# Editing a nanobody against a Leptolinea DUF4180 protein

The surface this nanobody covers centers on a helix of the DUF4180 domain-containing protein from Leptolinea. The helix presents an aspartate, several aliphatic side chains and glycines that leave its backbone exposed, and tyrosines lie nearby. Every structure here is computed, and every gain, loss or lack of change is likewise an estimate rather than a measurement.

Target sequence: MEYNIIELGNKRILECLPDGGIISCENDTLDLVGLCGGEQTEIVLLYHTNLHPDFYDLKTGLAGKVMLKLTNYQIRLAAVIPAKLVGTGRFYEMVIETNRRNDFRVYSTRDEALQWIGKL

Starting nanobody: QVQLQESGGGLVQPGGSLRLSCAASGSILKILFAGWYRQTPGNQRELVATITFGDTIRYADSLKGRFTISRENAENTVYLQMNSLKPEDTAIYYCKYFLLGSSGTLVLYWGQGTQVTVSS

Co-folded model of the target and the binder:
């Protein structure tokens, strides 16, 4: 995963490059955990282009595995995903529930994601 | 209960090569991130190279092409191959590990450092 470190106030964020790689399995998620530990950050900002299509199909279990791994290591995730990819089905219903929490949130724009991170 | 053992430092002439090793021993389940950093007197430690469990590699821009990081999972060891060495590469080289201990906790460890001296 190619990434930048960005600073927002007193917050240090690991921003995945939109073309920096794809999370398709649990080992890819462990790679993010390692990068966060090495860069001393607990916040990941990523884009829909960083997520394998299975992420949006809850039956695959990919979204569940990714979220569980990050939560277990106290890493917060902001995902920038266009509304058309979120859809109106089961993935959308999951997003509605997780956007009430502070461990994983989905936003349509980078600016919205950064506004949430700034309030943490 | 985890120990890092750096080796391979020493005195070398300009244009020469060295291979640094950093072996981690103790109660380790998985190494998520390893890296090499260097320090000269009066300065902060600076990035040289990093590698993740998933083989995401990062170099300091000025060192790319001369230095190569690699790892050996079976022995929990990370290497730094340093070629075309210059007097400005003279520094103390430190390894850093971010790892999962057998107790299930994530911990960051620094090595003791190994001196590299490049002079005629």
């Amino acid at each position: 995963m190619e990434y930048n470190i960005i600073e927002l106030g007193n917050k240090r964020i690991l921003e995945c490059l939109p073309d920096g790689g794809i999370i398709s399995c649990e080992n890819d998620t462990l790679d993010l955990v390692g990068l966060c530990g090495g860069e001393q950050t607990e916040i990941v900002l990523l884009y829909h282009t960083n997520l394998h299509p299975d992420f949006y199909d809850l039956k695959t279990g990919l979204a569940g595995k990714v979220m569980l791994k990050l939560t277990n290591y106290q890493i917060r995730l902001a995902a920038v995903i266009p509304a058309k990819l979120v859809g109106t089905g089961r993935f959308y219903e999951m997003v509605i529930e997780t956007n009430r929490r502070n461990d994983f949130r989905v936003y349509s724009t980078r600016d919205e994601a950064l506004q949430w991170i700034g309030k943490l | 209960q985890v120990q890092l053992q750096e080796s391979g430092g020493g005195l070398v002439q300009p244009g020469g090569s060295l291979r640094l090793s950093c072996a981690a021993s103790g109660s380790i389940l998985k190494i998520l991130f390893a890296g090499w950093y260097r320090q000269t007197p009066g300065n902060q430690r600076e990035l040289v190279a990093t590698i993740t469990f998933g083989d995401t590699i990062r170099y300091a821009d000025s060192l790319k092409g001369r230095f190569t990081i690699s790892r050996e999972n079976a022995e929990n060891t990370v290497y730094l191959q340093m070629n075309s060495l210059k007097p400005e590469d003279t520094a103390i080289y430190y390894c850093k590990y971010f790892l999962l201990g057998s107790s299930g906790t994530l911990v960051l460890y620094w090595g003791q450092g190994t001196q590299v001296t490049v002079s005629s």

Numbering is sequential along each chain, not by an antibody scheme, and all edits are to the nanobody. Of its three binding loops, CDR1 initially rests on target L30, G34, L35 and G38; CDR2 meets target M1, Y3, D31, L35 and E39; and CDR3 reaches target G34, G37, G38 and Y73. Each mutant is made from and compared with the working design, the best so far, beginning with this sequence.

Mutant 1. R to S at position 58, with L to F at position 100, is strongly disfavored by the calculation. In CDR2, R58 lies against target Y3, hydrogen-bonds to it and forms a salt bridge with target E39. Serine is uncharged and probably too short to substitute. L100 in CDR3 has no stable contact to lose, and the mutant cannot be placed reliably on the target.

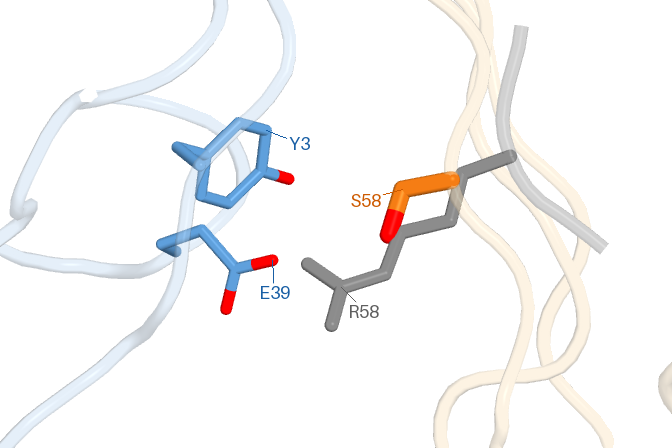
R to S at position 58 is shown near target Y3 and E39, with the old side chain gray, the new one orange and target residues blue. Each close-up shows one of several predicted models, with close polar atoms joined by dashes; the text counts only contacts that most of the models share.

Mutant 2. T to G at position 52 and R to Y at position 58 together rank far lower. T52 in CDR2 hydrogen-bonds to target D31 and sits against target L35. Glycine has no side chain for either job, while tyrosine drops the charge of R58. Either loss could matter, but the calculation finds no dependable binding arrangement.

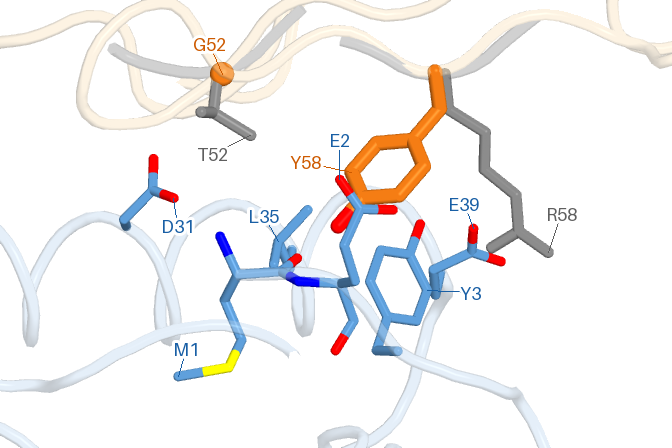
T to G at position 52 and R to Y at position 58 are overlaid on the earlier pose, near target Y3, D31, L35 and E39.

Mutant 3. Pairing T to V at position 56 with R to F at position 58 is predicted to weaken binding greatly. T56 in CDR2 hydrogen-bonds to target D31 and the backbone of target M1. Valine has threonine's shape without its hydroxyl, and phenylalanine lacks arginine's polar groups. The new contacts are uncertain, but this loop may need polar side chains.

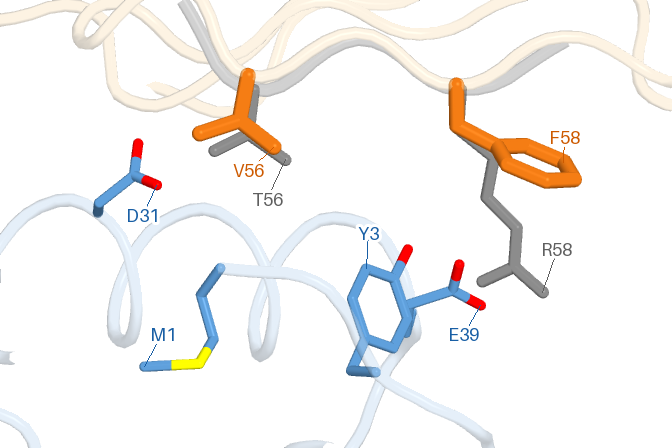
T to V at position 56 and R to F at position 58 are superimposed on the earlier pose, beside target M1, Y3, D31 and E39.

Mutant 4. With T to K at position 52 and F to Y at position 98, the design ranks much lower. Lysine complements target D31 in charge but may be too long for threonine's place. F98 in CDR3 lies on target G34 and G37, where an added hydroxyl may not fit. No trustworthy pose emerges to test either idea.

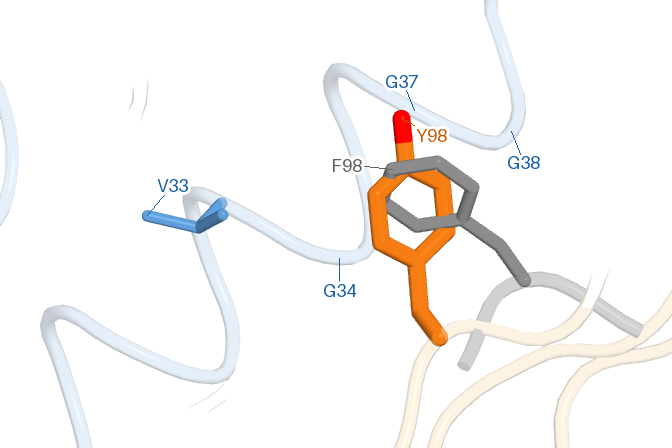
F to Y at position 98 appears with target V33, G34, G37 and G38.

Mutant 5. F to Q at position 98 plus L to Y at position 106 is heavily disfavored by the calculation. Glutamine replaces the ring over the target's glycines with a flexible polar group, and tyrosine enlarges the CDR3 residue that meets target Y73. Both could disturb nonpolar packing, though the mutant's placement is unresolved.

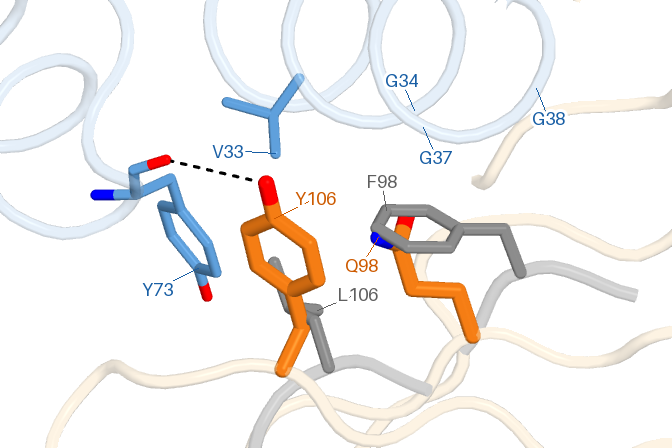
F to Q at position 98 and L to Y at position 106 are drawn with target V33, G34, G37, G38 and Y73.

Mutant 6. Combining F to V at position 98 with L to A at position 100 is predicted to strengthen binding. V98 gives up target G34 but keeps G37, A100 settles against target Y73, and the nanobody's L106 now reaches target V33. Smaller side chains may let CDR3 seat better, although their separate contributions are unknown. Both edits enter the working design.

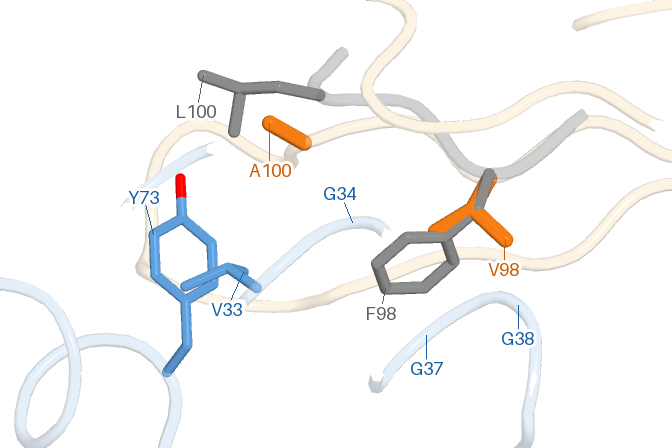
F to V at position 98 and L to A at position 100 appear beside target V33, G34, G37, G38 and Y73.

Mutant 7. F to T at position 33 and R to I at position 58 give a design that ranks far lower. In CDR1, F33 spans target G34, L35 and G38, whereas threonine reaches only G34. I58 still rests on target Y3 but cannot hydrogen-bond to it, and the nanobody's T56 loses its bond to target D31. Reduced coverage and lost polar contacts plausibly both contribute.

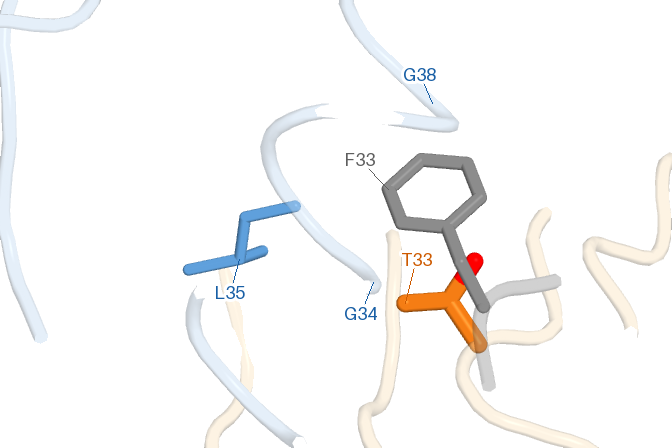
F to T at position 33 is shown with target G34, L35 and G38.

Mutant 8. F to S at position 53, together with A to L at position 100, is disfavored by the calculation. Position 53 in CDR2 only grazes target D31 with either side chain, and leucine meets target Y73 as alanine does. The contacts do not explain the drop.

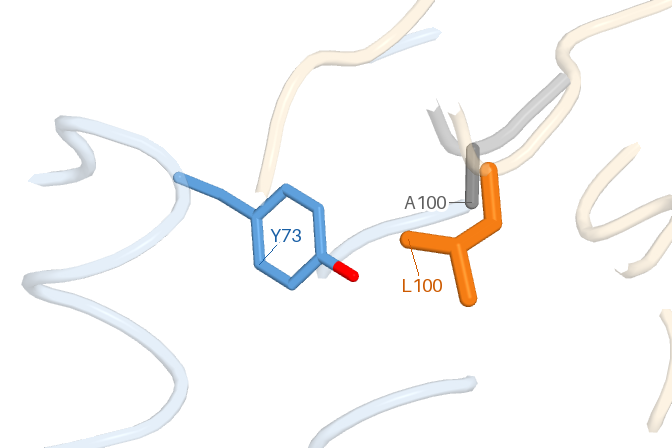
A to L at position 100 is drawn beside target Y73.

Mutant 9. Changing F to P at position 33 and F to Y at position 53 is predicted to weaken binding sharply. Proline removes the ring covering target G34, L35 and G38 and constrains the nanobody's backbone. That seems more disruptive than adding a hydroxyl to the lightly engaged F53, but there is no reliable pose to confirm it.

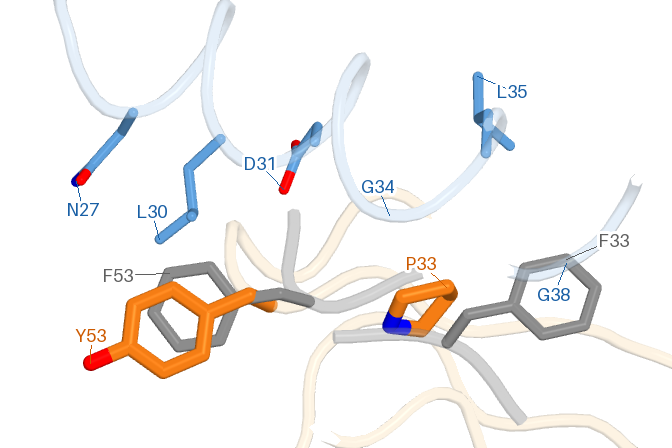
F to P at position 33 and F to Y at position 53 appear with target N27, L30, D31, G34, L35 and G38.

Mutant 10. The combination of F to A at position 53, R to K at position 58 and A to L at position 100 ranks much lower. Lysine keeps the charge but loses the hydrogen bond to target Y3, only brushing that residue and target E39. L100 makes less contact with target Y73 than alanine does, and position 53 stays marginal. Loosening at both tyrosines may account for the result.

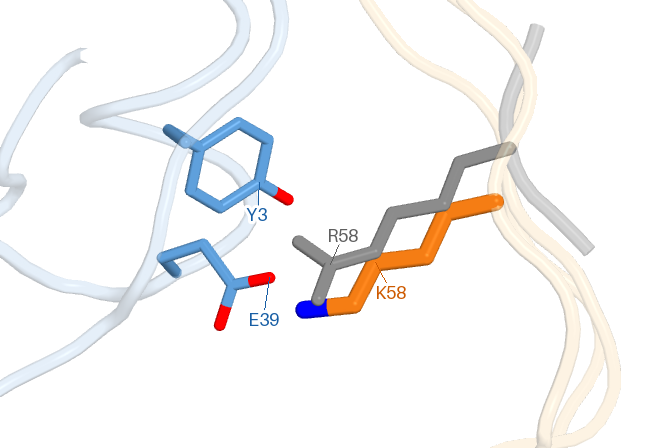
R to K at position 58 is shown near target Y3 and E39.

Mutant 11. G to N at position 101 with L to Y at position 108 is strongly disfavored by the calculation. Within CDR3, N101 loses glycine's faint contact with target Y73. Yet Y108 lies against target G37 and Q40, where leucine only skims Q40, and the nanobody's T105 gains a hydrogen bond to target Q74. These gains leave the outcome unexplained; perhaps the loop needs glycine's flexibility.

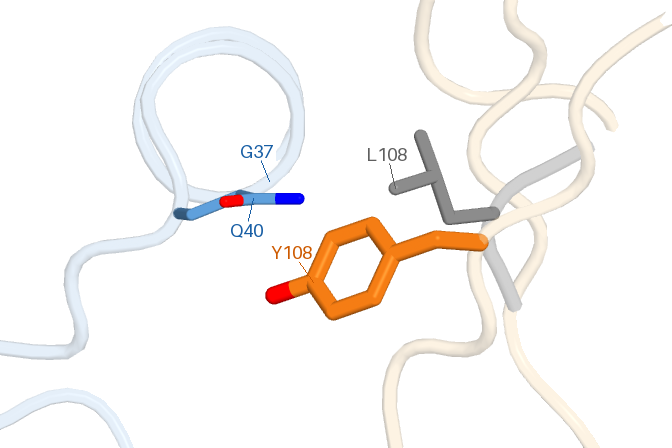
L to Y at position 108 appears beside target G37 and Q40.

Mutant 12. With F to H at position 33 and T to R at position 56, the design ranks lower. Histidine covers the same target residues as phenylalanine, G34, L35 and G38, but is more polar. Arginine loses threonine's hydrogen bond to target D31 and hardly engages it or target M1. An opposite charge apparently does not replace a well-placed hydroxyl.

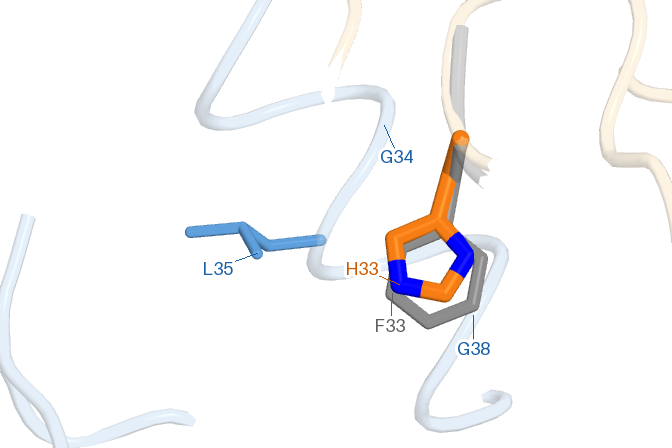
F to H at position 33 is drawn with target G34, L35 and G38.

Mutant 13. Together, V to F at position 98, A to L at position 100 and T to V at position 105 are predicted to weaken binding greatly. F98 spreads over target V33, G34 and G37, but positions 100 and 105 lose touch with target Y73. In CDR2, T52 and T56 both lose their hydrogen bonds to target D31, suggesting that bulk in CDR3 can unseat another loop.

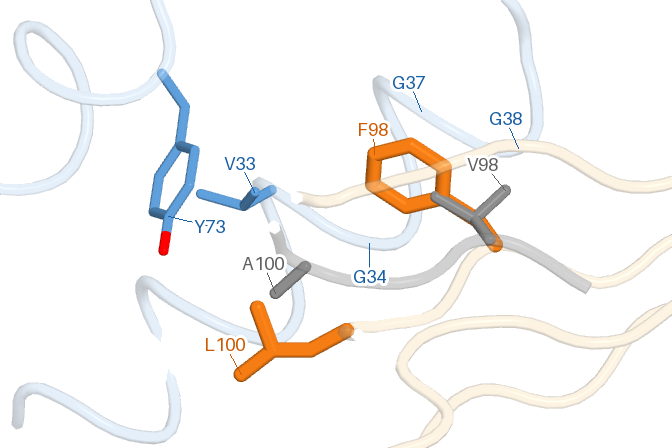
V to F at position 98 and A to L at position 100 are shown with target V33, G34, G37, G38 and Y73.

Mutant 14. F to Y at position 33 plus L to I at position 106 ranks lower. Y33 retains target G34, L35 and G38, and I106 retains target V33 and Y73. Elsewhere in the nanobody, L32 gains contact with target V33 while T56 loses its hydrogen bond to target D31. Even conservative edits may shift the fit enough to cost a polar contact.

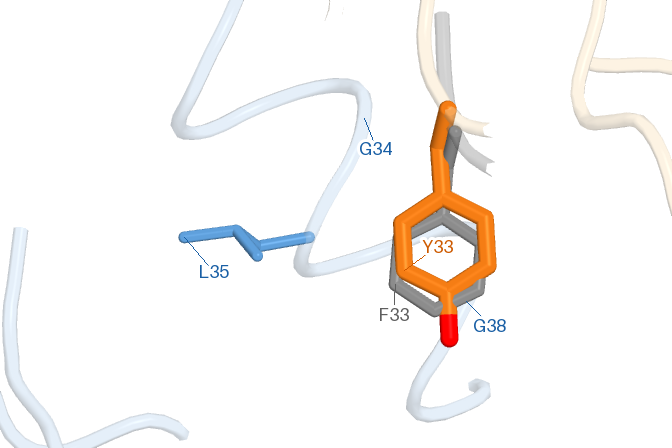
F to Y at position 33 appears near target G34, L35 and G38.

Mutant 15. G to Y at position 54, with R to K at position 58, is favored by the calculation. Y54 in CDR2 keeps glycine's backbone hydrogen bond to target D31, lays its ring across target N27, L30 and D31, and hydrogen-bonds to N27. The nanobody's F53 adds a backbone bond to D31, and its L32 reaches target Y73. K58 loses the bond to target Y3, so tyrosine is the likelier contributor, though it is not tested alone. Both edits are carried forward.

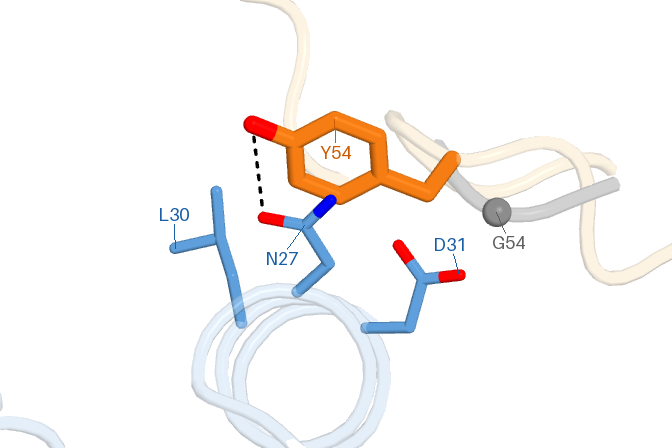
G to Y at position 54 is shown with target N27, L30 and D31.

Mutant 16. Introducing V to H at position 98 and A to W at position 100 yields a design that ranks far lower. Rings replace the compact side chains facing target G37 and Y73. No convincing complex is found, so crowding is only an inference, though it agrees with mutant 13.

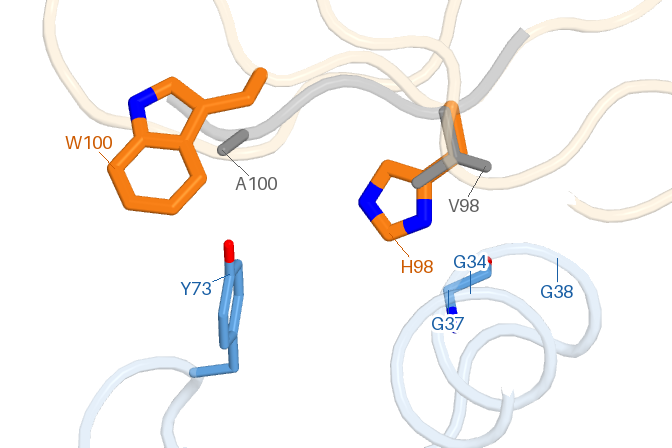
V to H at position 98 and A to W at position 100 are drawn near target G34, G37, G38 and Y73.

Mutant 17. F to A at position 53, G to F at position 104 and V to K at position 107 are jointly predicted to strengthen binding. In CDR3, F104 rests on target N72 and Y73, which glycine scarcely reaches, while position 107 still has no lasting contact. A53 gives up target L30 but keeps its backbone bond to target D31. The nanobody's K96 gains packing against target G38 as its L32 leaves target Y73. The new ring plausibly outweighs the losses, and all three edits join the working design.

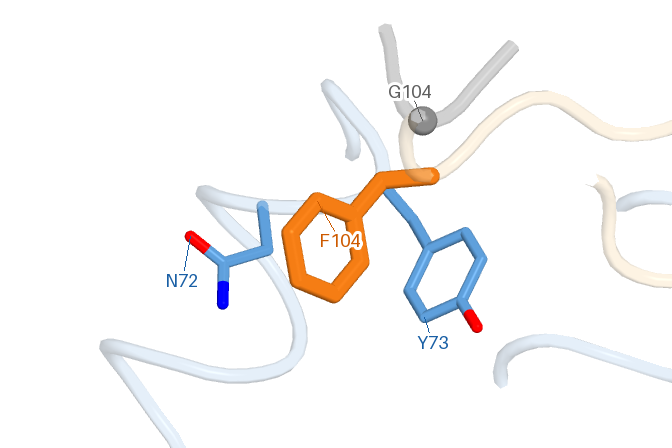
G to F at position 104 appears beside target N72 and Y73.

Mutant 18. V to W at position 98 with F to Y at position 104 is heavily disfavored by the calculation. Y104 keeps target N72 and Y73, and W98 covers target G37 and G38, hydrogen-bonding to the G37 backbone. However, the nanobody's K96, L106 and L108 lose their packing against target G38, V33 and Q40, respectively. Tryptophan seems to gain contact at its neighbors' expense.

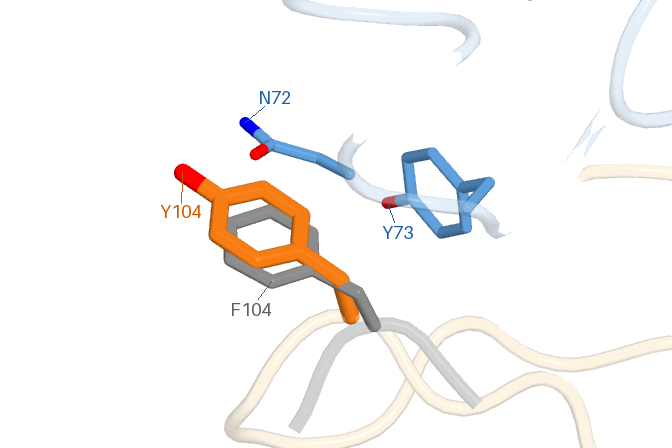
F to Y at position 104 is drawn with target N72 and Y73.

Mutant 19. With F to I at position 104 and L to S at position 106, the design ranks lower. I104 only skims target N72, Y73 and Q74, while S106 loses target V33 and hardly meets Y73. The nanobody's L32 regains Y73, but its K96 no longer sits against target G38. The smaller side chains probably leave this patch poorly covered.

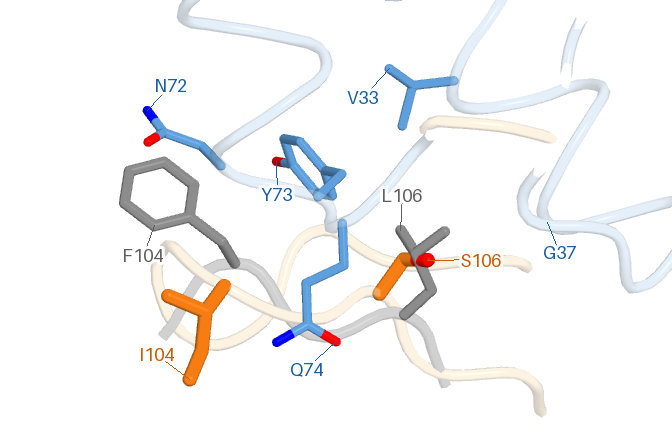
F to I at position 104 and L to S at position 106 are shown near target V33, G37, N72, Y73 and Q74.

The best design overall is mutant 17, which ranks far higher than the start and has a confidently predicted interface. It differs from the starting nanobody by carrying A53, Y54, K58, V98, A100, F104 and K107.

Final nanobody: QVQLQESGGGLVQPGGSLRLSCAASGSILKILFAGWYRQTPGNQRELVATITAYDTIKYADSLKGRFTISRENAENTVYLQMNSLKPEDTAIYYCKYVLAGSSFTLKLYWGQGTQVTVSS

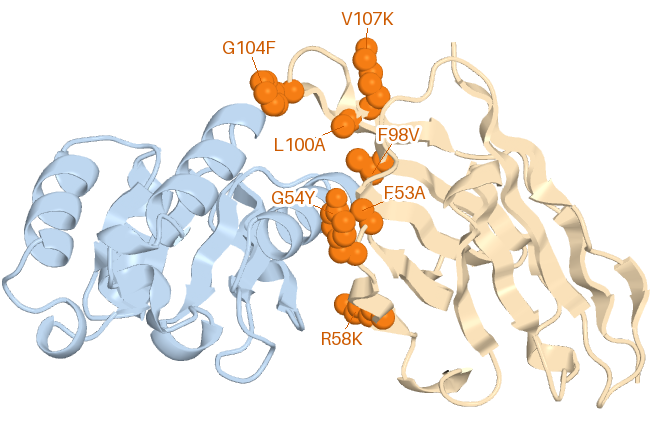
The whole final complex shows the target in pale blue and the nanobody in pale orange, with side chains that differ from the start as orange spheres.

What does this target want from a binder? Because the edits come in groups, preferences at single positions are inferred. Around target D31, the predictions favor short hydroxyl side chains at nanobody positions 52 and 56, backbone hydrogen bonds from 53 and 54, and a tyrosine at 54 covering target N27 and L30. Over target G34, L35 and G38, they favor phenylalanine at 33. Near target Y3, every working design has a positive residue at 58, although lysine appears in both a favored and a disfavored mutant.

In CDR3, the predictions favor compact nonpolar residues at 98 and 100, phenylalanine at 104 against target N72 and Y73, and leucine at 106 between target V33 and Y73. The nanobody's K96 and L108 complete the interface at target G38 and Q40. The predictions argue against stripping polar groups from positions 52, 56 and 58, replacing F33, trimming 104 and 106 together, or adding bulk at 98 and 100, where a local gain in contact can come with losses elsewhere.